# Side-chain substitutions in a minibinder against an anti-sigma factor antagonist

The target was an anti-sigma factor antagonist from an unclassified Acidobacteriota bacterium.

Target sequence: MVCNETRSGGPMSLAITSRIVSGVVIVDVSGKLRFLEFGLPDQINELLEEGHRDFVLNLANVTYVDSFGLGQLITIWTSIRNKGGQLILLRPTDHLQKLFHITKLDSVFNTAGEEVQAVRSARKNLTVSAQTT

Starting binder sequence: SPMMKFIERIEKTFDEIVEILKEGVSLEKAKKMVKGARKKVEKIDEKYPKAKKVFKDFLDKLNKNL

A model of the two together, with the target as the first chain:
Amino acid sequence: MVCNETRSGGPMSLAITSRIVSGVVIVDVSGKLRFLEFGLPDQINELLEEGHRDFVLNLANVTYVDSFGLGQLITIWTSIRNKGGQLILLRPTDHLQKLFHITKLDSVFNTAGEEVQAVRSARKNLTVSAQTT
Amino acid sequence: SPMMKFIERIEKTFDEIVEILKEGVSLEKAKKMVKGARKKVEKIDEKYPKAKKVFKDFLDKLNKNL
């Protein structure tokens, strides 16, 4: 094992919980996505290792994203897609949506304004992928 | 540590790239900074694979989309 990459940020900088709705994992994030805070990608990787494939990332309470945090969202998207899963971003702030537009990530990330719609979108792609015979 | 300071400077470079993109008038400067940042990311010590991956993934998307 290579050495520890990070020191944890302060204990209140990022809070992550997850729940399952109709086979889709809803990951509720609160706080800051910032430099060397690996809590979110680490949690997503754990859920992928548990066999989950379809995710809604609830960003409504994410109050700060730096360029590293934006990169983490890209890494998360890539990890999920490499496993054949889907990612829907729920309620990104106006500021974050501007960052997506500026960096041309609005064509990469699928967003939703309501949880029900986000879950439906994730399930639509799951139905198509489930046709493996 | 000197490597951690190096990684922190890379993060600052990425913040600067985003700020230049927000301005909308210096795309060529942003592209040049992306090239320079890639060289720096390659120098990240293998002890920091998570940070290296995040920066690499971001650069790959910027490079493709700019």

The site centered on a helical stretch of the target carrying Ser67, Phe68, Leu70, Gly71, Gln72, Ile74 and Thr75. Around it lay two hydrophobic groups, one comprising Phe35, Leu36 and Phe38, the other including Leu99, Ile102 and Leu105. Target Asp42 and Asp66 added negative charge. The 66-residue binder faced this surface mainly with its first and third helices.

All structures and binding effects described here were computed, not measured. Each candidate was made from the best design so far, called the reference, and compared with it.

## Candidate 1: Pro49Ser

Pro49Ser was predicted to impair binding severely. Binder Pro49, at the beginning of helix 3, only grazed target Glu5, and the serine variant could not be placed reliably on the target. So slight a contact does not explain the loss. Proline restricts the backbone, so it may have helped position the helix. The starting design remained the reference.

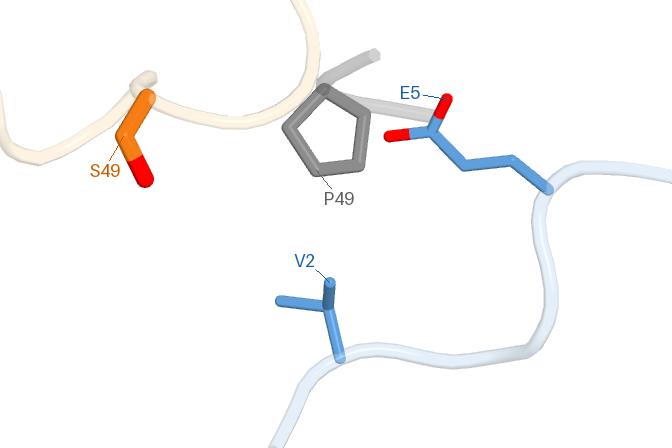
Pro49Ser, overlaid on the earlier design's pose, with the old side chain in gray, the new one in orange, and target Val2 and Glu5 in blue. These views use one predicted model apiece and draw its polar contacts as dashes; only those that persist from model to model count as bonds in the text.

## Candidate 2: Phe14Met

Phe14Met was expected to enhance affinity. On binder helix 1, the phenylalanine had hardly reached target Ser67, whereas methionine packed against it. A flexible, unbranched chain may fit beside this small residue more easily than a rigid ring does. Elsewhere, binder Lys61 lost its contact with target Trp77. Met14 was carried forward.

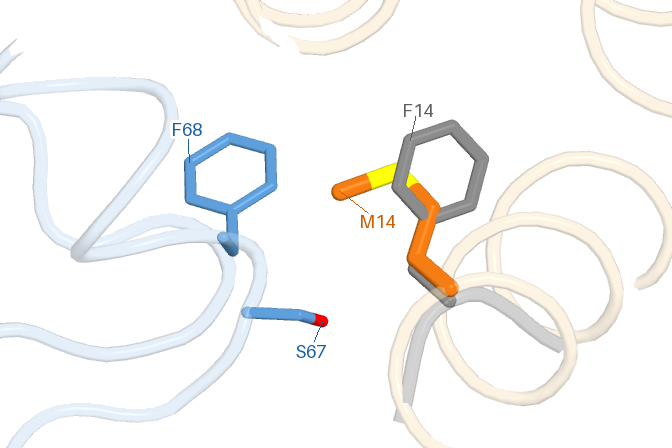
Phe14Met beside target Ser67 and Phe68.

## Candidate 3: Glu11His

Glu11His was predicted to improve binding. Glu11, on binder helix 1, had rested against target Phe35 while holding its negative charge near target Asp66. Histidine kept the packing and formed a hydrogen bond to Asp66, so relief of charge repulsion is a plausible reason for the gain. Binder Phe55 also gained contact with target Phe35, although binder Asp15 now lay near the like-charged Asp66. This candidate became the reference.

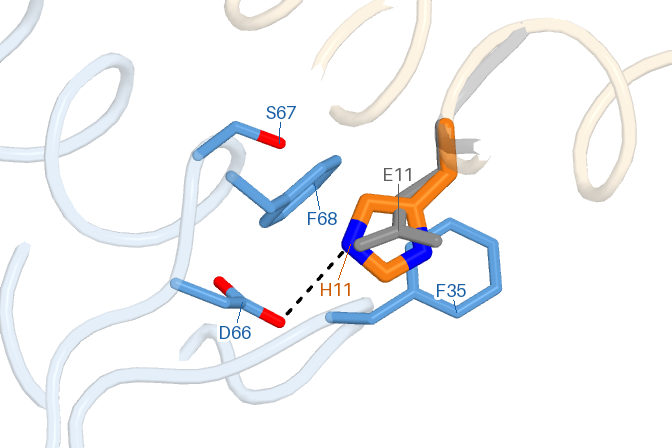
Glu11His with target Phe35, Asp66, Ser67 and Phe68.

## Candidate 4: Val18Asn and Lys50Glu

The candidate combining Val18Asn and Lys50Glu was expected to be a much weaker binder. Lys50, on binder helix 3, had packed against target Phe38 and formed a salt bridge with target Asp42. Glutamate retained the packing but set two negative charges side by side.

On helix 1, Asn18, like the valine before it, made only glancing contacts, though it brought a polar amide near target Leu70 and Ile102. Binder Leu21 also lost its packing against target Thr103. The charge reversal offers the readier explanation, but neither substitution was tested alone. Both were dropped.

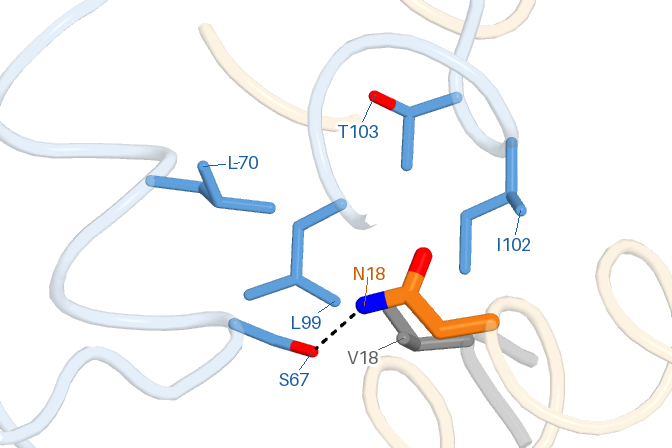
Val18Asn among target Ser67, Leu70, Leu99, Ile102 and Thr103.

## Candidate 5: Phe55Met and Lys61His

The candidate combining Phe55Met and Lys61His was expected to be a stronger binder. Both positions lay on binder helix 3. Met55 touched target Phe35 and Phe68, just as the phenylalanine had. Lys61 had lain against target Ile74 and Val108, while histidine packed against Ile74 and Leu105 and formed a hydrogen bond to the backbone of target Thr103.

Binder Phe58 gained contact with target Ser67, but binder Leu21 lost its packing against Thr103, and binder Asn65 lost its hydrogen bond to the target's Lys104 backbone. A compact ring that can both pack and hydrogen bond may suit position 61, though the gain cannot be assigned to either substitution alone. Both entered the reference.

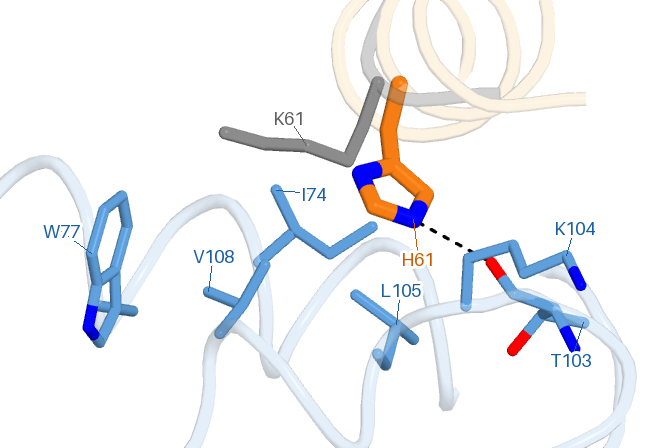
Lys61His with target Ile74, Trp77, Thr103, Lys104, Leu105 and Val108.

## Candidate 6: Glu8Phe

Glu8Phe was expected to leave affinity about the same. Both side chains at this helix 1 position packed against target Phe35, so pairing two aromatic rings brought no evident advantage. Binder His11 gained packing against target Asp66, while binder Met4 lost contact with target Leu36. The reference kept Glu8.

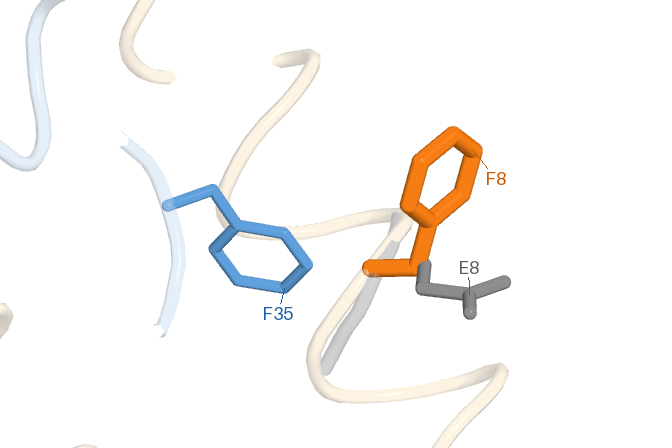
Glu8Phe next to target Phe35.

## Candidate 7: Arg9Lys

Arg9Lys was expected neither to help nor to hurt. Neither residue made a lasting contact with the target from this position on helix 1. The exchange preserved a positive charge away from the interface, which probably explains the lack of effect. It was not carried forward.

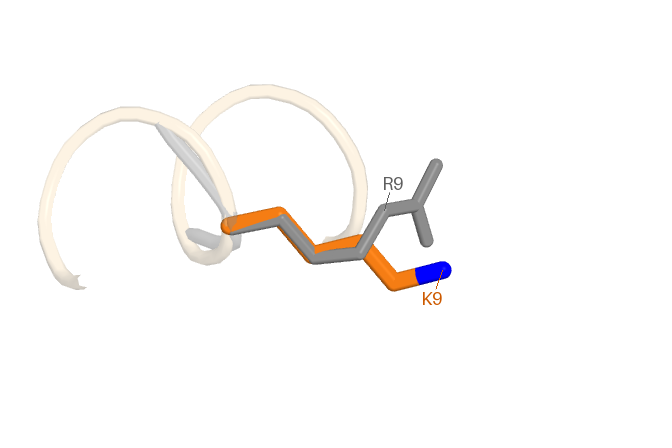
Arg9Lys, with no target residue near enough to be drawn.

## Candidate 8: His11Gln

His11Gln was predicted to make little difference to binding. Glutamine maintained the packing against target Phe35 and hydrogen bonded to target Ser67 instead of Asp66. The particular bond to Asp66 therefore seemed dispensable. Histidine and glutamine both offer a hydrogen-bonding group without glutamate's negative charge, and that may be what this position needed. His11 stayed in the reference.

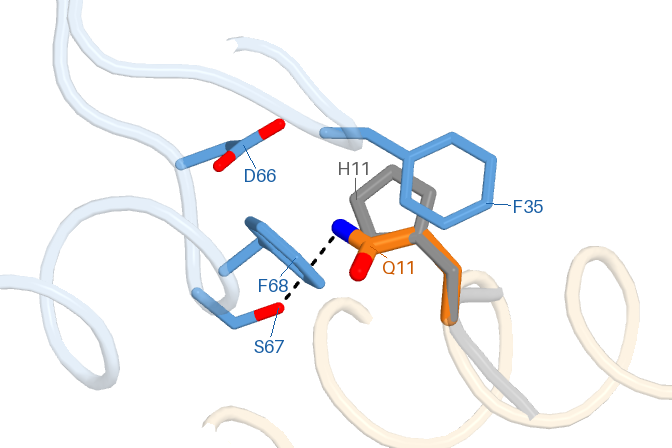
His11Gln with target Phe35, Asp66, Ser67 and Phe68.

## Candidate 9: Met4Ile and Val54Ile

Together, Met4Ile and Val54Ile were expected to leave affinity essentially unchanged. Early in binder helix 1, Met4 had packed against target Leu36, whereas isoleucine merely brushed target Val2. On helix 3, Ile54 kept valine's contacts with target Phe68, Gly71 and Gln72, and also reached Phe38 and Thr75. A loss at one position may have offset a gain at the other, or neither may have mattered much. The pair was not adopted.

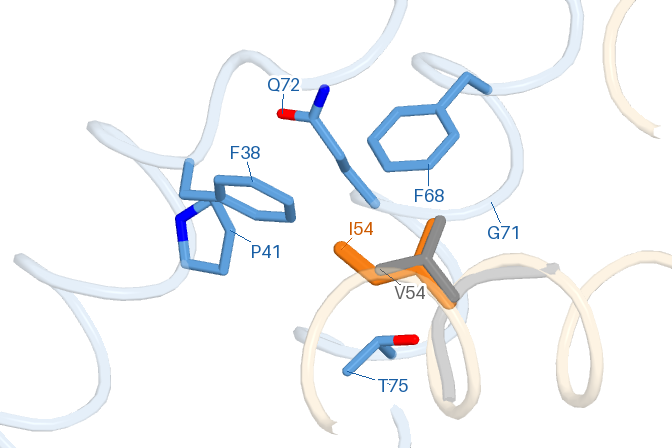
Val54Ile among target Phe38, Pro41, Phe68, Gly71, Gln72 and Thr75.

## Candidate 10: Glu8Leu

With Glu8Leu, the candidate was expected to bind about as well as the reference. Leucine lay against target Phe35, as glutamate had. The methylene groups of glutamate may already have supplied all the packing that was useful here. The reference was unchanged.

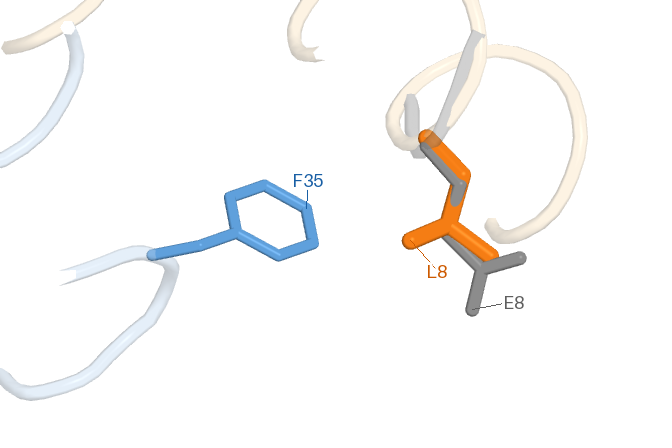
Glu8Leu next to target Phe35.

## Candidate 11: Lys22Glu and Val54Ile

Lys22Glu with Val54Ile was predicted neither to improve nor to impair binding. Residue 22, on binder helix 1, packed against target Ile102 with either charge, suggesting a contact made through the hydrocarbon part of the chain. Ile54 again extended to target Phe38 and Thr75, while binder Asp57 lost its packing against Thr75. In two different pairings, then, the wider reach of isoleucine had brought no net benefit. Neither substitution was kept.

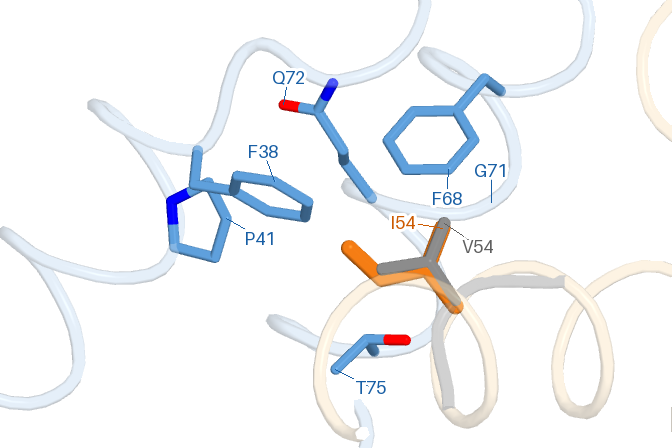
Val54Ile with target Phe38, Pro41, Phe68, Gly71, Gln72 and Thr75.

## Candidate 12: Leu21Met

Leu21Met was expected to have little effect on affinity. Leucine and methionine are hydrophobic and similar in size, and both reached from helix 1 to target Ile102. That contact apparently tolerated either a branched or a straight chain. Leu21 was retained.

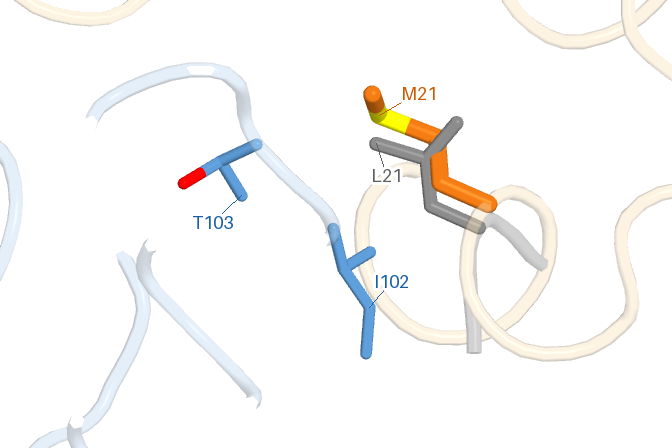
Leu21Met beside target Ile102 and Thr103.

## Candidate 13: Lys53Tyr

Lys53Tyr was expected to give a binder of similar strength. Lys53, on binder helix 3, had packed against target Thr75, which the tyrosine only skimmed. Since loosening this contact carried no clear cost, it was probably a minor one. The reference kept its lysine.

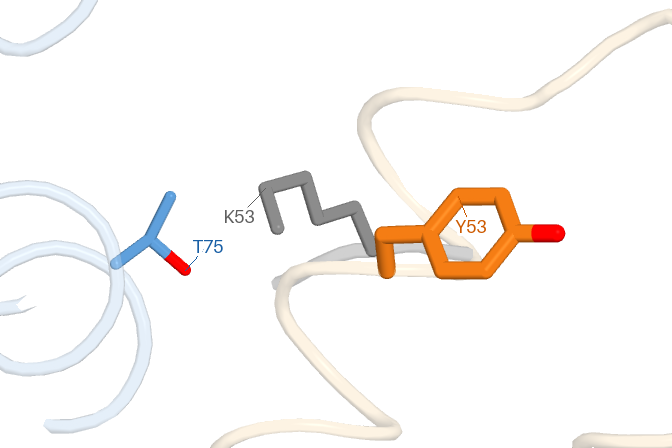
Lys53Tyr near target Thr75.

## Candidate 14: Glu8Val

Glu8Val was predicted to leave binding much as it was. The short, branched valine still met target Phe35. Acidic, aromatic and aliphatic residues had now all made this contact with similar outcomes, suggesting little preference at binder position 8. Valine was not adopted.

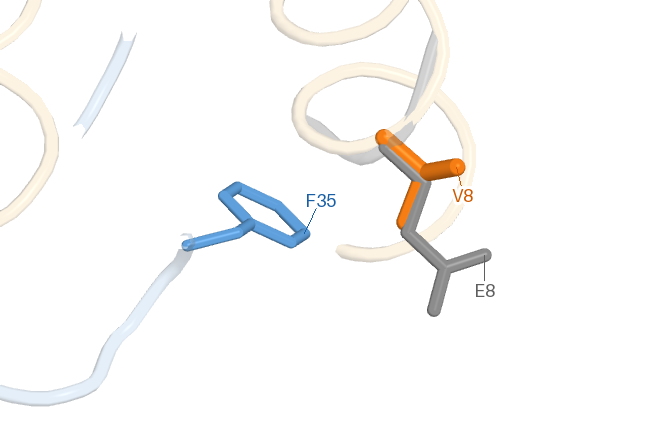
Glu8Val next to target Phe35.

## Candidate 15: Tyr48Arg

Tyr48Arg was expected neither to enhance nor to reduce affinity. In the binder loop before helix 3, neither side chain engaged the target consistently, which may be why so large a chemical change was tolerated. Binder Ala51 lost contact with target Phe68 without an evident penalty. The reference stayed as it was.

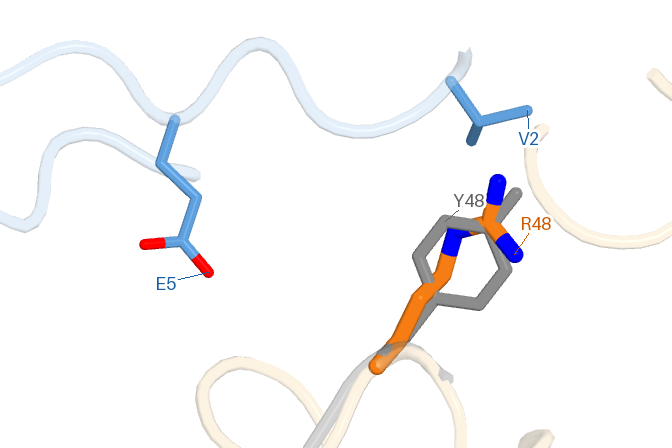
Tyr48Arg with target Val2 and Glu5.

## Candidate 16: Val18Leu

Val18Leu was predicted to have no clear effect on binding. From helix 1, valine had made only marginal contact with target Ser67, Leu99 and Ile102, while the longer leucine packed against Ser67 and Leu70. The contacts do not explain why this closer fit brought no gain. Val18 remained.

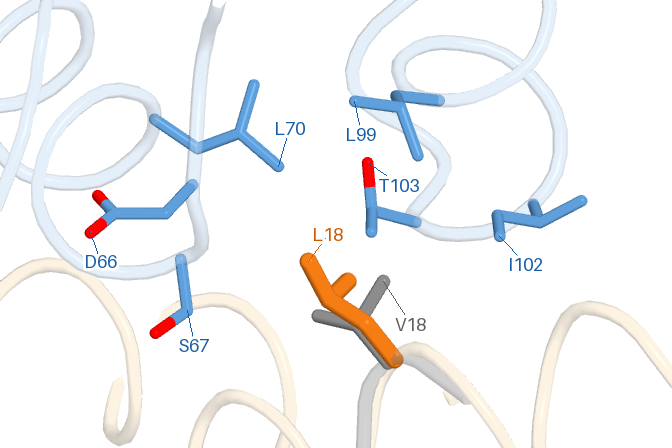
Val18Leu among target Asp66, Ser67, Leu70, Leu99, Ile102 and Thr103.

## Candidate 17: Ala51Ser

Ala51Ser was expected neither to help nor to hurt. Ala51, on binder helix 3, had packed against target Phe68. Serine instead hydrogen bonded to target Glu5 through both its backbone and its side chain. Binder Lys47 and Tyr48 also gained packing against target Cys3, with Lys47 adding a hydrogen bond between the backbones. Such bonds replace bonds to water, so their net value may have been small. The substitution was not kept.

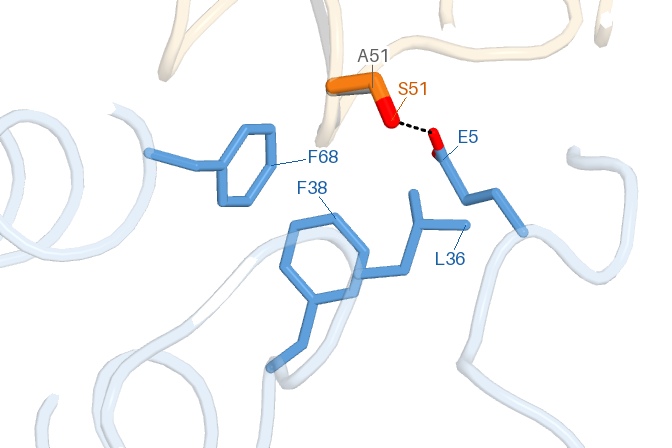
Ala51Ser with target Glu5, Leu36, Phe38 and Phe68.

## The final design

Candidate 5 was the best design overall. It carried Glu11His, Phe14Met, Phe55Met and Lys61His, had a confidently modelled interface, and was expected to be a much stronger binder than the starting design.

Final binder sequence: SPMMKFIERIHKTMDEIVEILKEGVSLEKAKKMVKGARKKVEKIDEKYPKAKKVMKDFLDHLNKNL

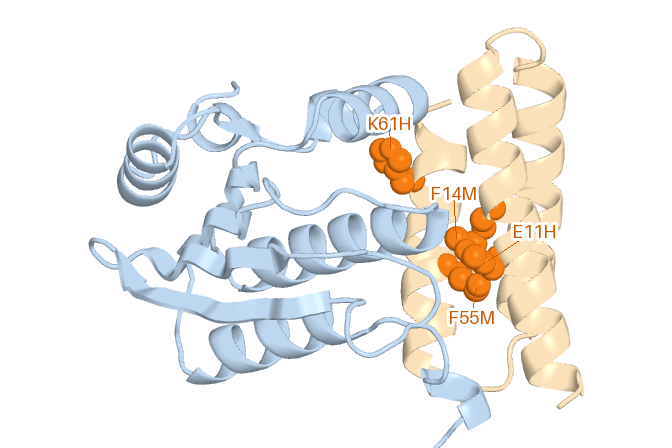
The final complex, with the target in pale blue, the binder in pale orange and the side chains that differ from the start as orange spheres.

## What this target wants from a binder

On binder helix 1, the predictions favored histidine or glutamine at position 11, able to pack against target Phe35 and hydrogen bond without repelling target Asp66. They also favored methionine over phenylalanine at position 14, beside target Ser67. On helix 3, they favored the combination of Met55, against target Phe35 and Phe68, and His61, against target Ile74, Leu105 and the Thr103 backbone.

The modelled interface also drew on hydrophobic binder residues Val54 and Phe58 over target Gly71, hydrogen bonds from binder Asp15 and Asp57 to target Ser67 and Thr75 respectively, and the salt bridge from binder Lys50 to target Asp42. Positions 15, 57 and 58 were never varied, so their roles rest on structure alone. Added hydrophobicity at position 8 and added bulk at 18 or 54 brought no predicted gain in the candidates tried.

The predictions argued against an acidic residue at binder position 11, against replacing Pro49 with serine, and against combining a polar Asn18 with an acidic Glu50. Overall, they favored a binder that covered the target's hydrophobic surface, kept the proline that opened helix 3, and avoided negative charge at positions 11 and 50, opposite the target's aspartates.